# Side chains at the interface of a minibinder and a YitH acetyltransferase domain

The target, a YitH acetyltransferase (GNAT) domain-containing protein from Hyphomicrobiales: MIVTDDRVARFVGERCGTIVYPPFTCMGVEQGGRIVAGVVFNCFTGHDVHVTVAGDRGAFSRAFMRAVGRYVFDQLGCLRMSATTEQHAVISIAHRLGARTEGIKRDHFGPGRGGVLLGIVKSDWRL

The starting design, a 65-residue minibinder: NLYEIMKNINFDAVYLDTPLARSLVKKLKAIQAKEEPTEEEIKRFFELSTALLTDVLEYYVKNLN

Predicted starting complex, target first:
């Protein structure tokens, strides 16, 4: 079941080791009363929105990711979405969905821990 | 600077399927149109912006089921 309450942002923040600062919206997957996957949306500019993603292994269904893309590209009317991550699984999934690596943010997650800057434009989105 | 950020946010492509979303965009654009909005008006702009994105999301998710 897809949910949008603040449990999602708490889940994502805990899994990513970061503070999720307002303002944001979020979309997540609830199974058995627990959040198992989530996306936090912030820094909306009209054309772009930043996403922060976290989830259990196998929790990112095609249906959920399609819903994320429709929110971003159809409901919000964005031309792209952007992410910064060090999670190899997130990078791999993003590339399969049409993302490109656009850069590396040196020391973004601490000394020697770069953040991979990912972007997906609407025309490249595969769901 | 929050003023410049406010002036440059584009709401024209947002899908407005509720009366609340349409009302919020109208209010947002009214604030954007001011030459010298107050600090309170700029703060209100970002609060209304969040309310819009939340309403759009909640309406969309409701209709997925």
């Amino acid at each position: 079941m897809i949910v949008t309450d603040d449990r999602v942002a708490r889940f994502v923040g805990e899994r990513c080791g970061t503070i999720v600062y307002p303002p944001f919206t979020c979309m997540g997957v609830e199974q058995g009363g627990r959040i198992v996957a989530g996306v936090v949306f912030n820094c909306f500019t009209g054309h772009d929105v930043h996403v922060t993603v976290a989830g259990d292994r196998g929790a990112f269904s095609r249906a959920f990711m399609r819903a994320v893309g429709r929110y971003v590209f159809d409901q919000l009317g964005c031309l792209r979405m952007s992410a910064t991550t060090e999670q190899h699984a997130v990078i791999s999934i993003a590339h399969r969905l049409g993302a490109r690596t656009e850069g590396i943010k040196r020391d973004h997650f601490g000394p020697g821990r770069g953040g991979v800057l990912l972007g997906i434009v609407k025309s490249d989105w595969r769901l | 600077n929050l003023y410049e950020i406010m002036k440059n946010i584009n709401f024209d492509a947002v899908y407005l399927d509720t009366p609340l979303a349409r009302s919020l965009v109208k209010k947002l654009k009214a604030i954007q149109a001011k030459e010298e909005p107050t600090e309170e008006e700029i703060k209100r702009f970002f609060e209304l912006s969040t309310a819009l994105l939340t309403d759009v999301l909640e309406y969309y998710v409701k209709n997925l089921n």

The binder met the target with a loop and a helix. The loop, from Ile9 to Tyr15, ran past target Phe44, Thr45, Gln75 and Gly77. The binder's third helix lay across a largely nonpolar surface that included target Pro23, Thr25, Met27 and Tyr71.

All structures, and the effect of every mutation, came from computation and were not measured. Each design was made from the working design, meaning the best one so far, and compared with it.

## The loop and the middle of the third helix

The first design changed binder Ile9 to Leu and was predicted to bind worse. Ile9 had rested against target Phe44, whereas the leucine variant could not be placed reliably. The two side chains share their size and hydrophobicity but branch at different carbons, so shape may have mattered at this loop position.

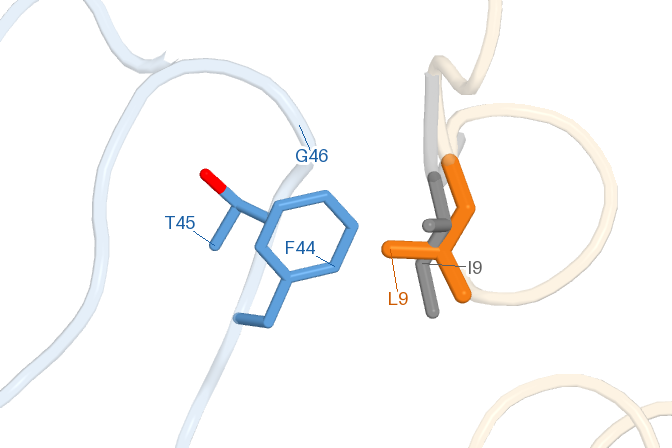
Binder Ile9 to Leu, with the old side chain in gray, the new one in orange, and target Phe44, Thr45 and Gly46 in blue. In every panel, a dashed line is a polar contact in that particular model; some don't hold up in repeat predictions, and the text doesn't count them.

Mutating binder Leu57 to Lys sent computed binding sharply down. From the third helix, the leucine had contacted target Thr4, Thr25 and Tyr71. No dependable arrangement emerged with lysine. A likely reason was the cost of drawing a charged amino group out of water and into an uncharged patch.

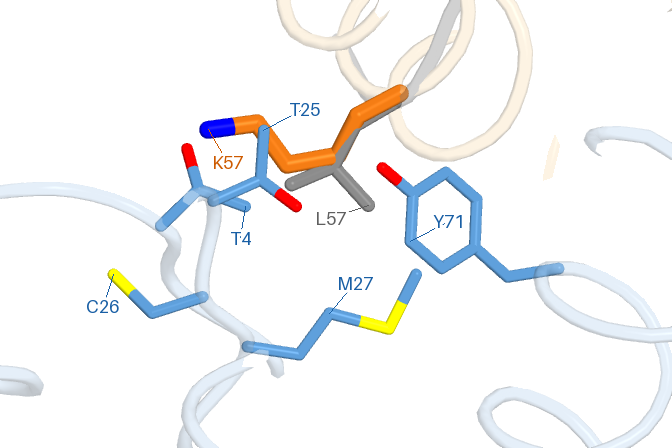
Binder Leu57 to Lys, with target Thr4, Thr25, Met27 and Tyr71.

The design with binder Val14 changed to Ala scored below the working design. This loop valine had only grazed target Phe44, Gln75 and Leu76, and the alanine variant's position was uncertain. Such light contacts did not readily explain the loss, although valine's branching may have helped keep the loop extended.

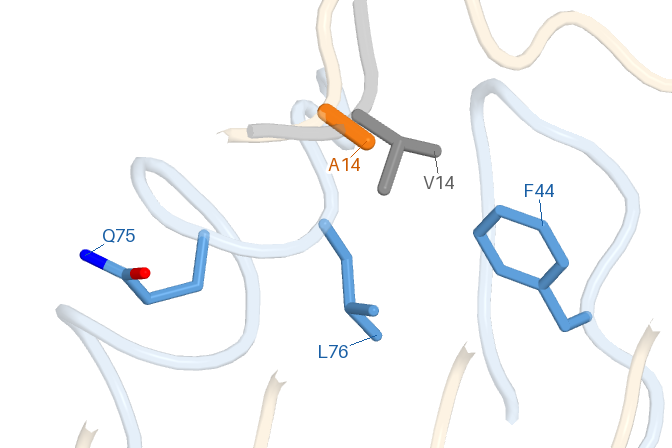
Binder Val14 to Ala, near target Phe44, Gln75 and Leu76.

Two binder mutations together, Asn10 to Val and Leu53 to Pro, were predicted to impair binding severely. Asn10 had shared a backbone hydrogen bond with target Thr45, while Leu53 had touched target Phe44 and hydrogen-bonded through its backbone to Tyr71. The variant gave no trustworthy complex. Proline lacks the amide hydrogen that a helix needs, which made it the likelier cause, but neither mutation was tried alone.

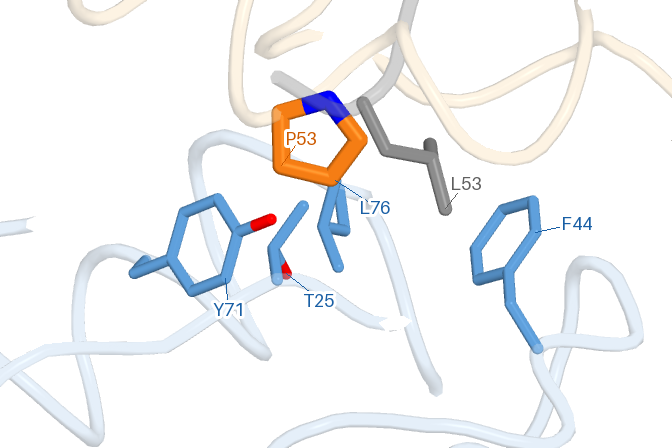
Binder Leu53 to Pro, laid onto the earlier design's pose, with target Thr25, Phe44, Tyr71 and Leu76.

## Around target Gly77, Gln75 and Phe44

Changing binder Ala13 to Arg was predicted to improve binding. Alanine had simply sat against target Gly77; arginine kept that contact and added a hydrogen bond to the glycine's backbone. Glycine leaves its backbone accessible, which plausibly suited a long hydrogen-bond donor. This variant replaced the start as the working design.

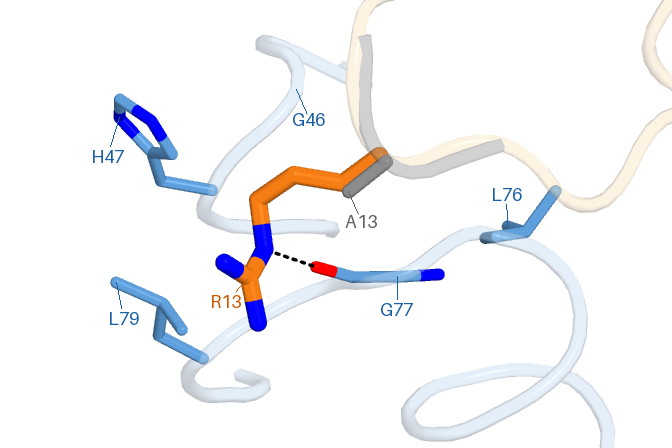
Binder Ala13 to Arg, with target His47, Leu76, Gly77 and Leu79.

With binder Tyr15 mutated to Asn, computed binding went up. Both residues lay against target Gln75 and formed a backbone-to-backbone hydrogen bond with it, but asparagine also bonded to it through its side chain. Amides can both donate and accept hydrogen bonds, so a small amide may have paired more easily with the glutamine than a bulky ring did. Asn15 was carried forward.

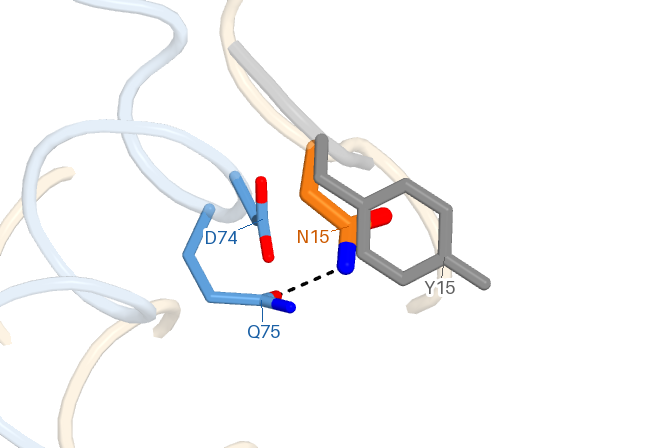
Binder Tyr15 to Asn, beside target Asp74 and Gln75.

The next design combined binder Val14 to Pro, Asn15 to Glu and Leu64 to Val, and it scored far below the working design. Val14 had been leaning on target Phe44, Asn15 had been bonded to Gln75, and Leu64, at the end of the third helix, had only brushed Ile2 and Ala67. The new contacts could not be established. Proline might have distorted the loop, or glutamate might have been repelled by target Asp74, but the effects could not be separated.

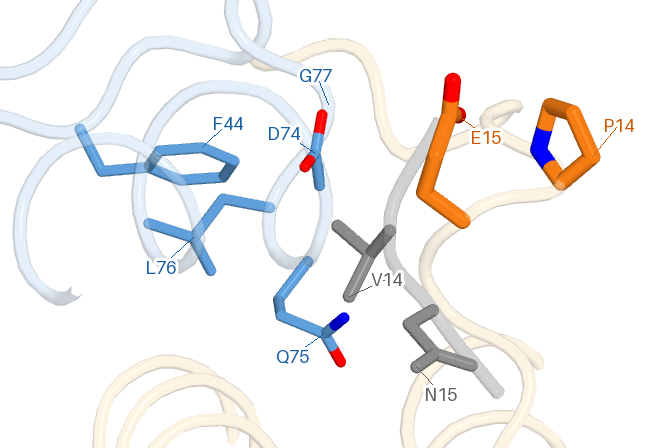
Binder Val14 to Pro and Asn15 to Glu, with target Phe44, Asp74, Gln75 and Leu76.

For binder Ile9 to Tyr paired with Val56 to His, the predicted effect was strongly negative. Ile9 had contacted target Phe44 and Thr45, and Val56, in the third helix, had contacted Gln75. The variant found no convincing position on the target. Each mutation put a larger, more polar ring in place of an aliphatic side chain, so crowding at either site was possible.

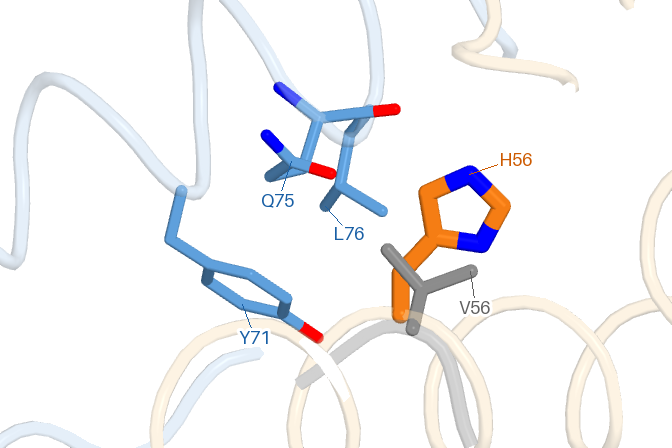
Binder Val56 to His, with target Tyr71, Gln75 and Leu76.

## Along the third helix, from target Pro23 to Tyr71

A design carrying binder Asn15 to Lys, Thr54 to Lys and Tyr60 to Phe was predicted to bind better. Lys15 gave up the side-chain hydrogen bond to target Gln75 but preserved the backbone bond and the packing. Lys54 settled against target Thr25, which threonine had hardly reached. Phe60 retained the tyrosine's contacts with target Ala67, Arg70, Tyr71 and Gln75, and added Met27.

The hydrogen bond that Tyr60 made to the backbone of target Ala67 in the starting design was already absent, so the hydroxyl may have been dispensable. Longer reach at position 54 could also have helped, and no single mutation could be credited. All three entered the working design.

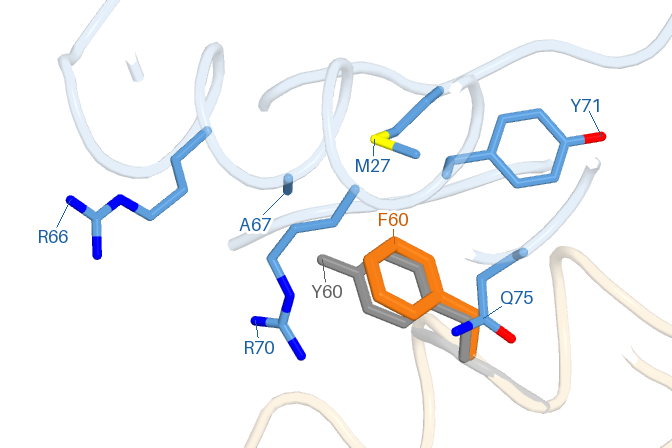
Binder Tyr60 to Phe, among target Met27, Ala67, Arg70, Tyr71 and Gln75.

Changing binder Lys54 to Leu left computed binding about the same. Leucine rested on target Thr25 as lysine had, suggesting that this contact relied on the hydrocarbon portion of the side chain and had little use for the charge. The working design kept Lys54.

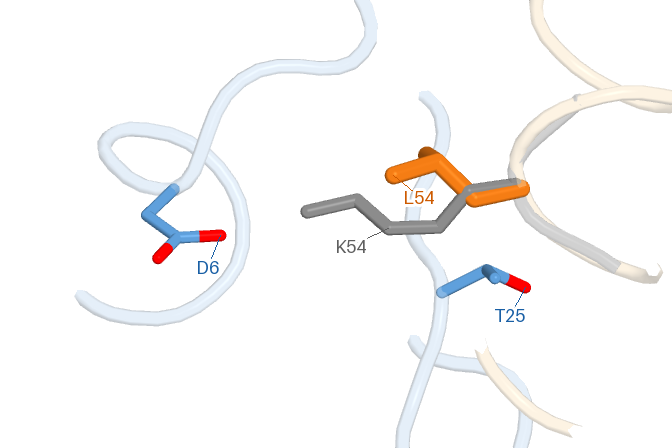
Binder Lys54 to Leu, near target Asp6 and Thr25.

The predicted effect of binder Thr50 to Gln was positive. Threonine had contacted only target Pro23, whereas glutamine also reached Phe24 and hydrogen-bonded to its backbone. The extra length probably brought the amide within range of this target loop. Farther along the helix, binder Leu57 regained contact with target Thr25 and picked up Met27, which binder Phe60 let go. Gln50 was adopted.

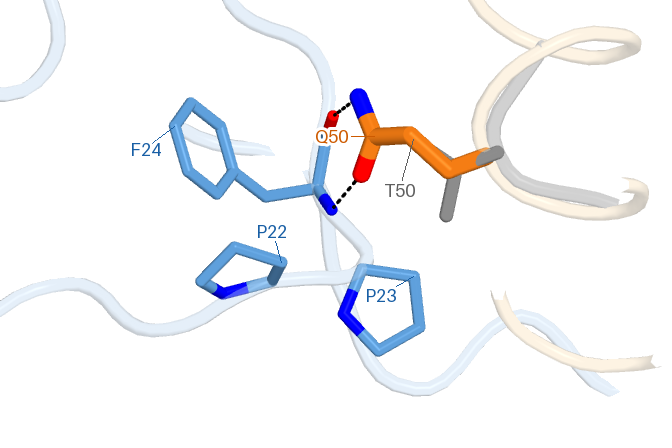
Binder Thr50 to Gln, with target Pro22, Pro23 and Phe24.

When binder Phe60 was changed to Gln, computed binding went down. Glutamine still touched target Arg70, Tyr71 and Gln75, and it formed hydrogen bonds to the backbones of Ala67 and Tyr71. Binder Val56 also gained contact with target Tyr71, and binder Asn65 bonded to the backbone of target Ile2. However, position 60 no longer packed against Ala67, and binder Leu57 lost target Thr25 and Met27. The new hydrogen bonds apparently did not repay the lost packing, perhaps because polar groups must first give up their bonds to water.

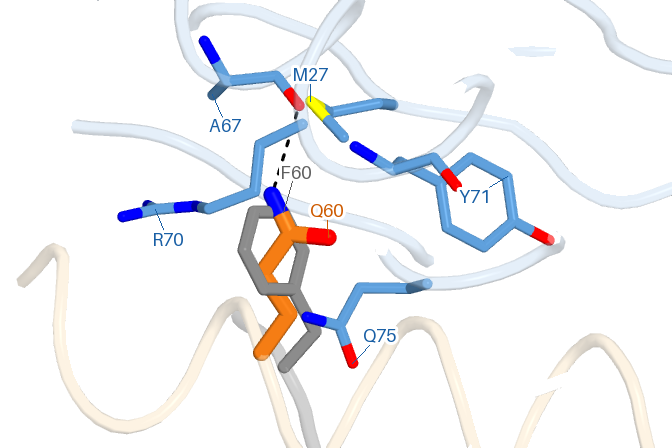
Binder Phe60 to Gln, with target Met27, Ala67, Arg70, Tyr71 and Gln75.

Mutating binder Leu57 to Pro gave a design predicted to bind far worse. Leucine had spanned target Thr4, Thr25, Met27 and Tyr71, and the proline variant had no reliable placement. Proline was probably too short to cover this patch and may also have bent the helix.

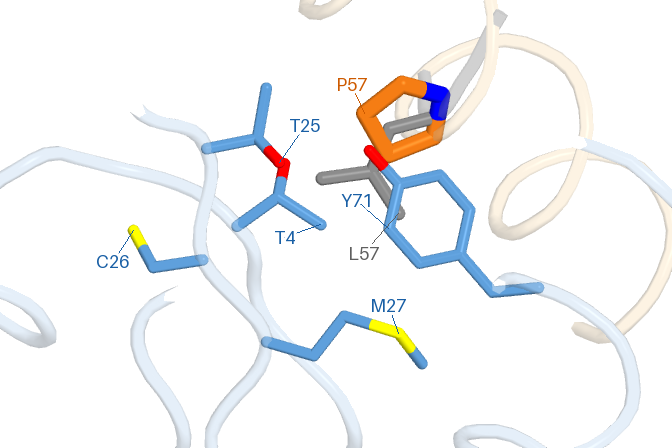
Binder Leu57 to Pro, facing target Thr4, Thr25, Met27 and Tyr71.

Together, binder Ile5 to Arg and Ser49 to Leu scored above the working design. Position 5, in the first helix, made no consistent target contact with either side chain. Ser49 had made none either, while Leu49 just skimmed target Pro23 and Phe44, and binder Gln50 lost its packing against target Phe24. These contacts did little to explain the gain. Leucine favors helices more than serine does and might have steadied the third helix, but its share was unknown. Both mutations were carried forward.

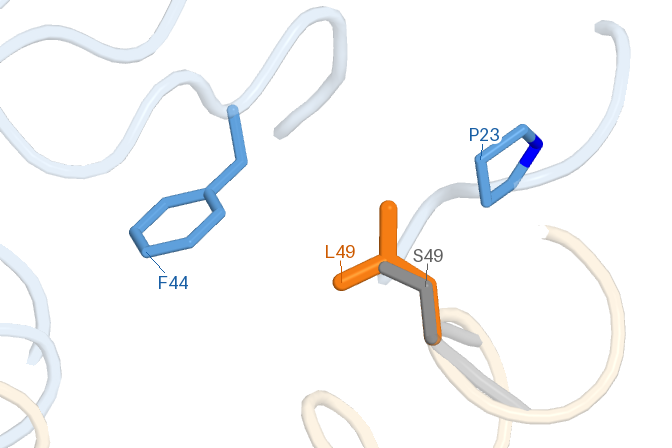
Binder Ser49 to Leu, near target Pro23 and Phe44.

## Helix and loop at target Gln75 and Leu76

Binder Phe60 to Leu had an essentially neutral predicted effect. Leucine held on to target Arg70, Tyr71 and Gln75 but not Ala67, and binder Leu57 lost target Met27. In exchange, binder Val56 reached target Tyr71 and Leu76, and binder Asp17 hydrogen-bonded to target Gln75. Set beside the glutamine result, this suggested that nonpolar bulk mattered more at position 60 than an aromatic ring. Phe60 stayed.

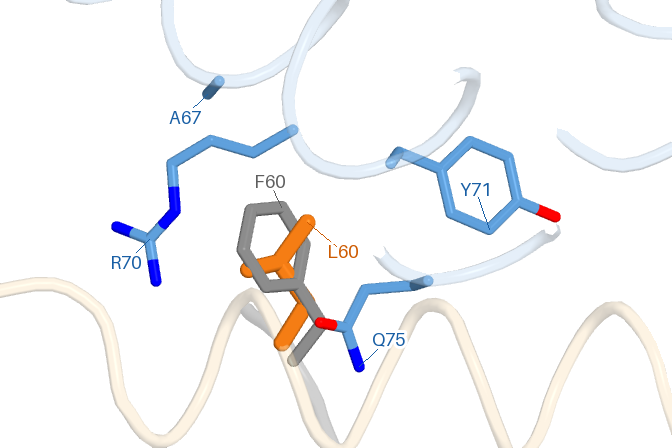
Binder Phe60 to Leu, with target Ala67, Arg70, Tyr71 and Gln75.

The combination of binder Val14 to Gln and Lys15 to Met was predicted to impair binding. Gln14 left target Phe44 and made only glancing contact with Asp74, Leu76 and Gly77. Met15 lay against target Leu76, without the backbone hydrogen bond or packing at Gln75. Binder Phe11 also lost target Phe44, while binder Asn10, Asp12 and Arg13 gained contacts with target His47. The loop appeared to have shifted to a less favorable position, though either mutation could have been responsible.

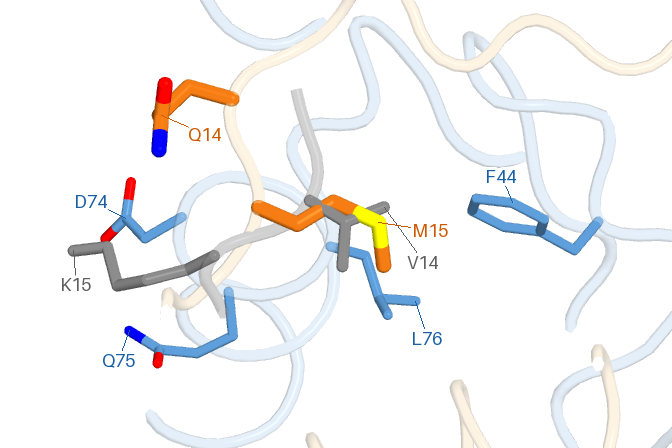
Binder Val14 to Gln and Lys15 to Met, with target Phe44, Asp74, Gln75 and Leu76.

With binder Val56 changed to Ile, the design scored about level with the working design. Isoleucine maintained the contact with target Gln75 and extended to Leu76. There seemed to be room for another carbon but no clear reward for it, and Val56 remained.

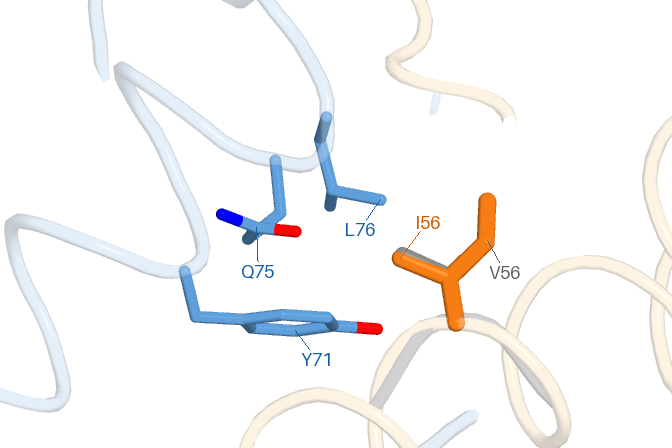
Binder Val56 to Ile, beside target Tyr71, Gln75 and Leu76.

## The rim and the center of the interface

Mutating binder Asn8 to Pro made little difference to computed binding. Both residues sat at the end of the first helix, in only faint contact with target Thr45. Proline was probably tolerated because the helix was already giving way to the loop and little packing was at stake. Asn8 was retained.

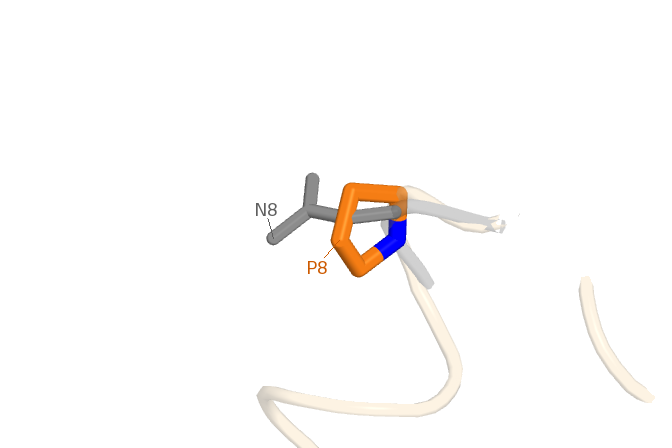
Binder Asn8 to Pro, with no target residue close enough to be drawn.

Binder Leu57 to Pro, now in a working design that carried Arg5 and Leu49, was predicted to impair binding greatly. This time the complex could be modelled, and proline touched target Thr25 and Tyr71 but missed Thr4 and Met27. Binder Val56 gained contact with target Tyr71, while binder Arg13 came close to target Lys122, another positive charge. A large loss in both backgrounds supported the idea that this site needed leucine's reach, an undistorted helix, or both.

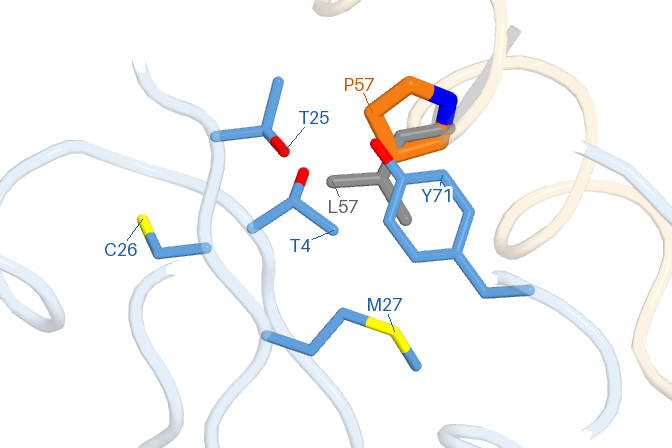
Binder Leu57 to Pro, with target Thr4, Thr25, Cys26, Met27 and Tyr71.

## The whole interface

The best design overall was the one formed when Arg5 and Leu49 were added: NLYERMKNINFDRVKLDTPLARSLVKKLKAIQAKEEPTEEEIKRFFELLQALLKDVLEYFVKNLN

It was predicted to bind far better than the start, from which it differed by Ile5 to Arg, Ala13 to Arg, Tyr15 to Lys, Ser49 to Leu, Thr50 to Gln, Thr54 to Lys and Tyr60 to Phe. Its interface was modelled with confidence. Binder Gln50 still bonded to the backbone of target Phe24, whereas binder Arg13 rested on target Gly77 without its earlier hydrogen bond.

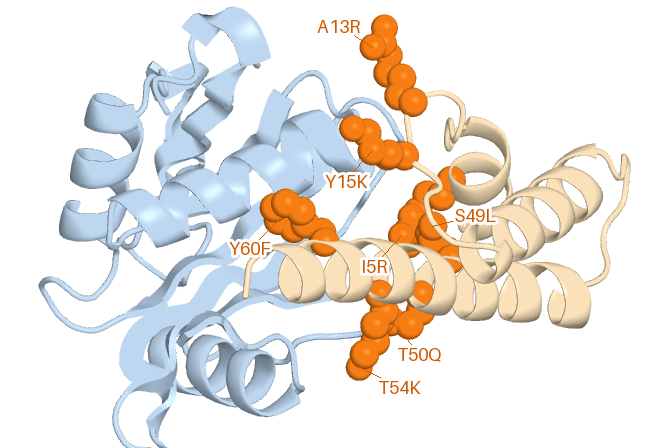
The final complex, with the target in pale blue, the binder in pale orange and the side chains that differ from the start as orange spheres.

On the binder's third helix, the predictions favored a nonpolar face: Leu53 against target Phe44, Leu57 across target Thr4, Thr25, Met27 and Tyr71, valine or isoleucine at 56, and phenylalanine or leucine at 60. Binder Phe46 and Val61 extended this face but were never varied. Glutamine was preferred to threonine at 50, where it could reach the target backbone, and lysine and leucine served about equally at 54.

In the binder's loop, the predictions favored Ile9, Phe11 and Val14 gathered on target Phe44, arginine at 13, and backbone hydrogen bonds from positions 10 and 15 to target Thr45 and Gln75. Asparagine and lysine at 15 were both compatible with that pairing. The changes to avoid, by these predictions, were lysine at 57, glutamine at 60, proline within the third helix, leucine at 9, alanine at 14, and combinations that drew the loop away from target Phe44 and Gln75.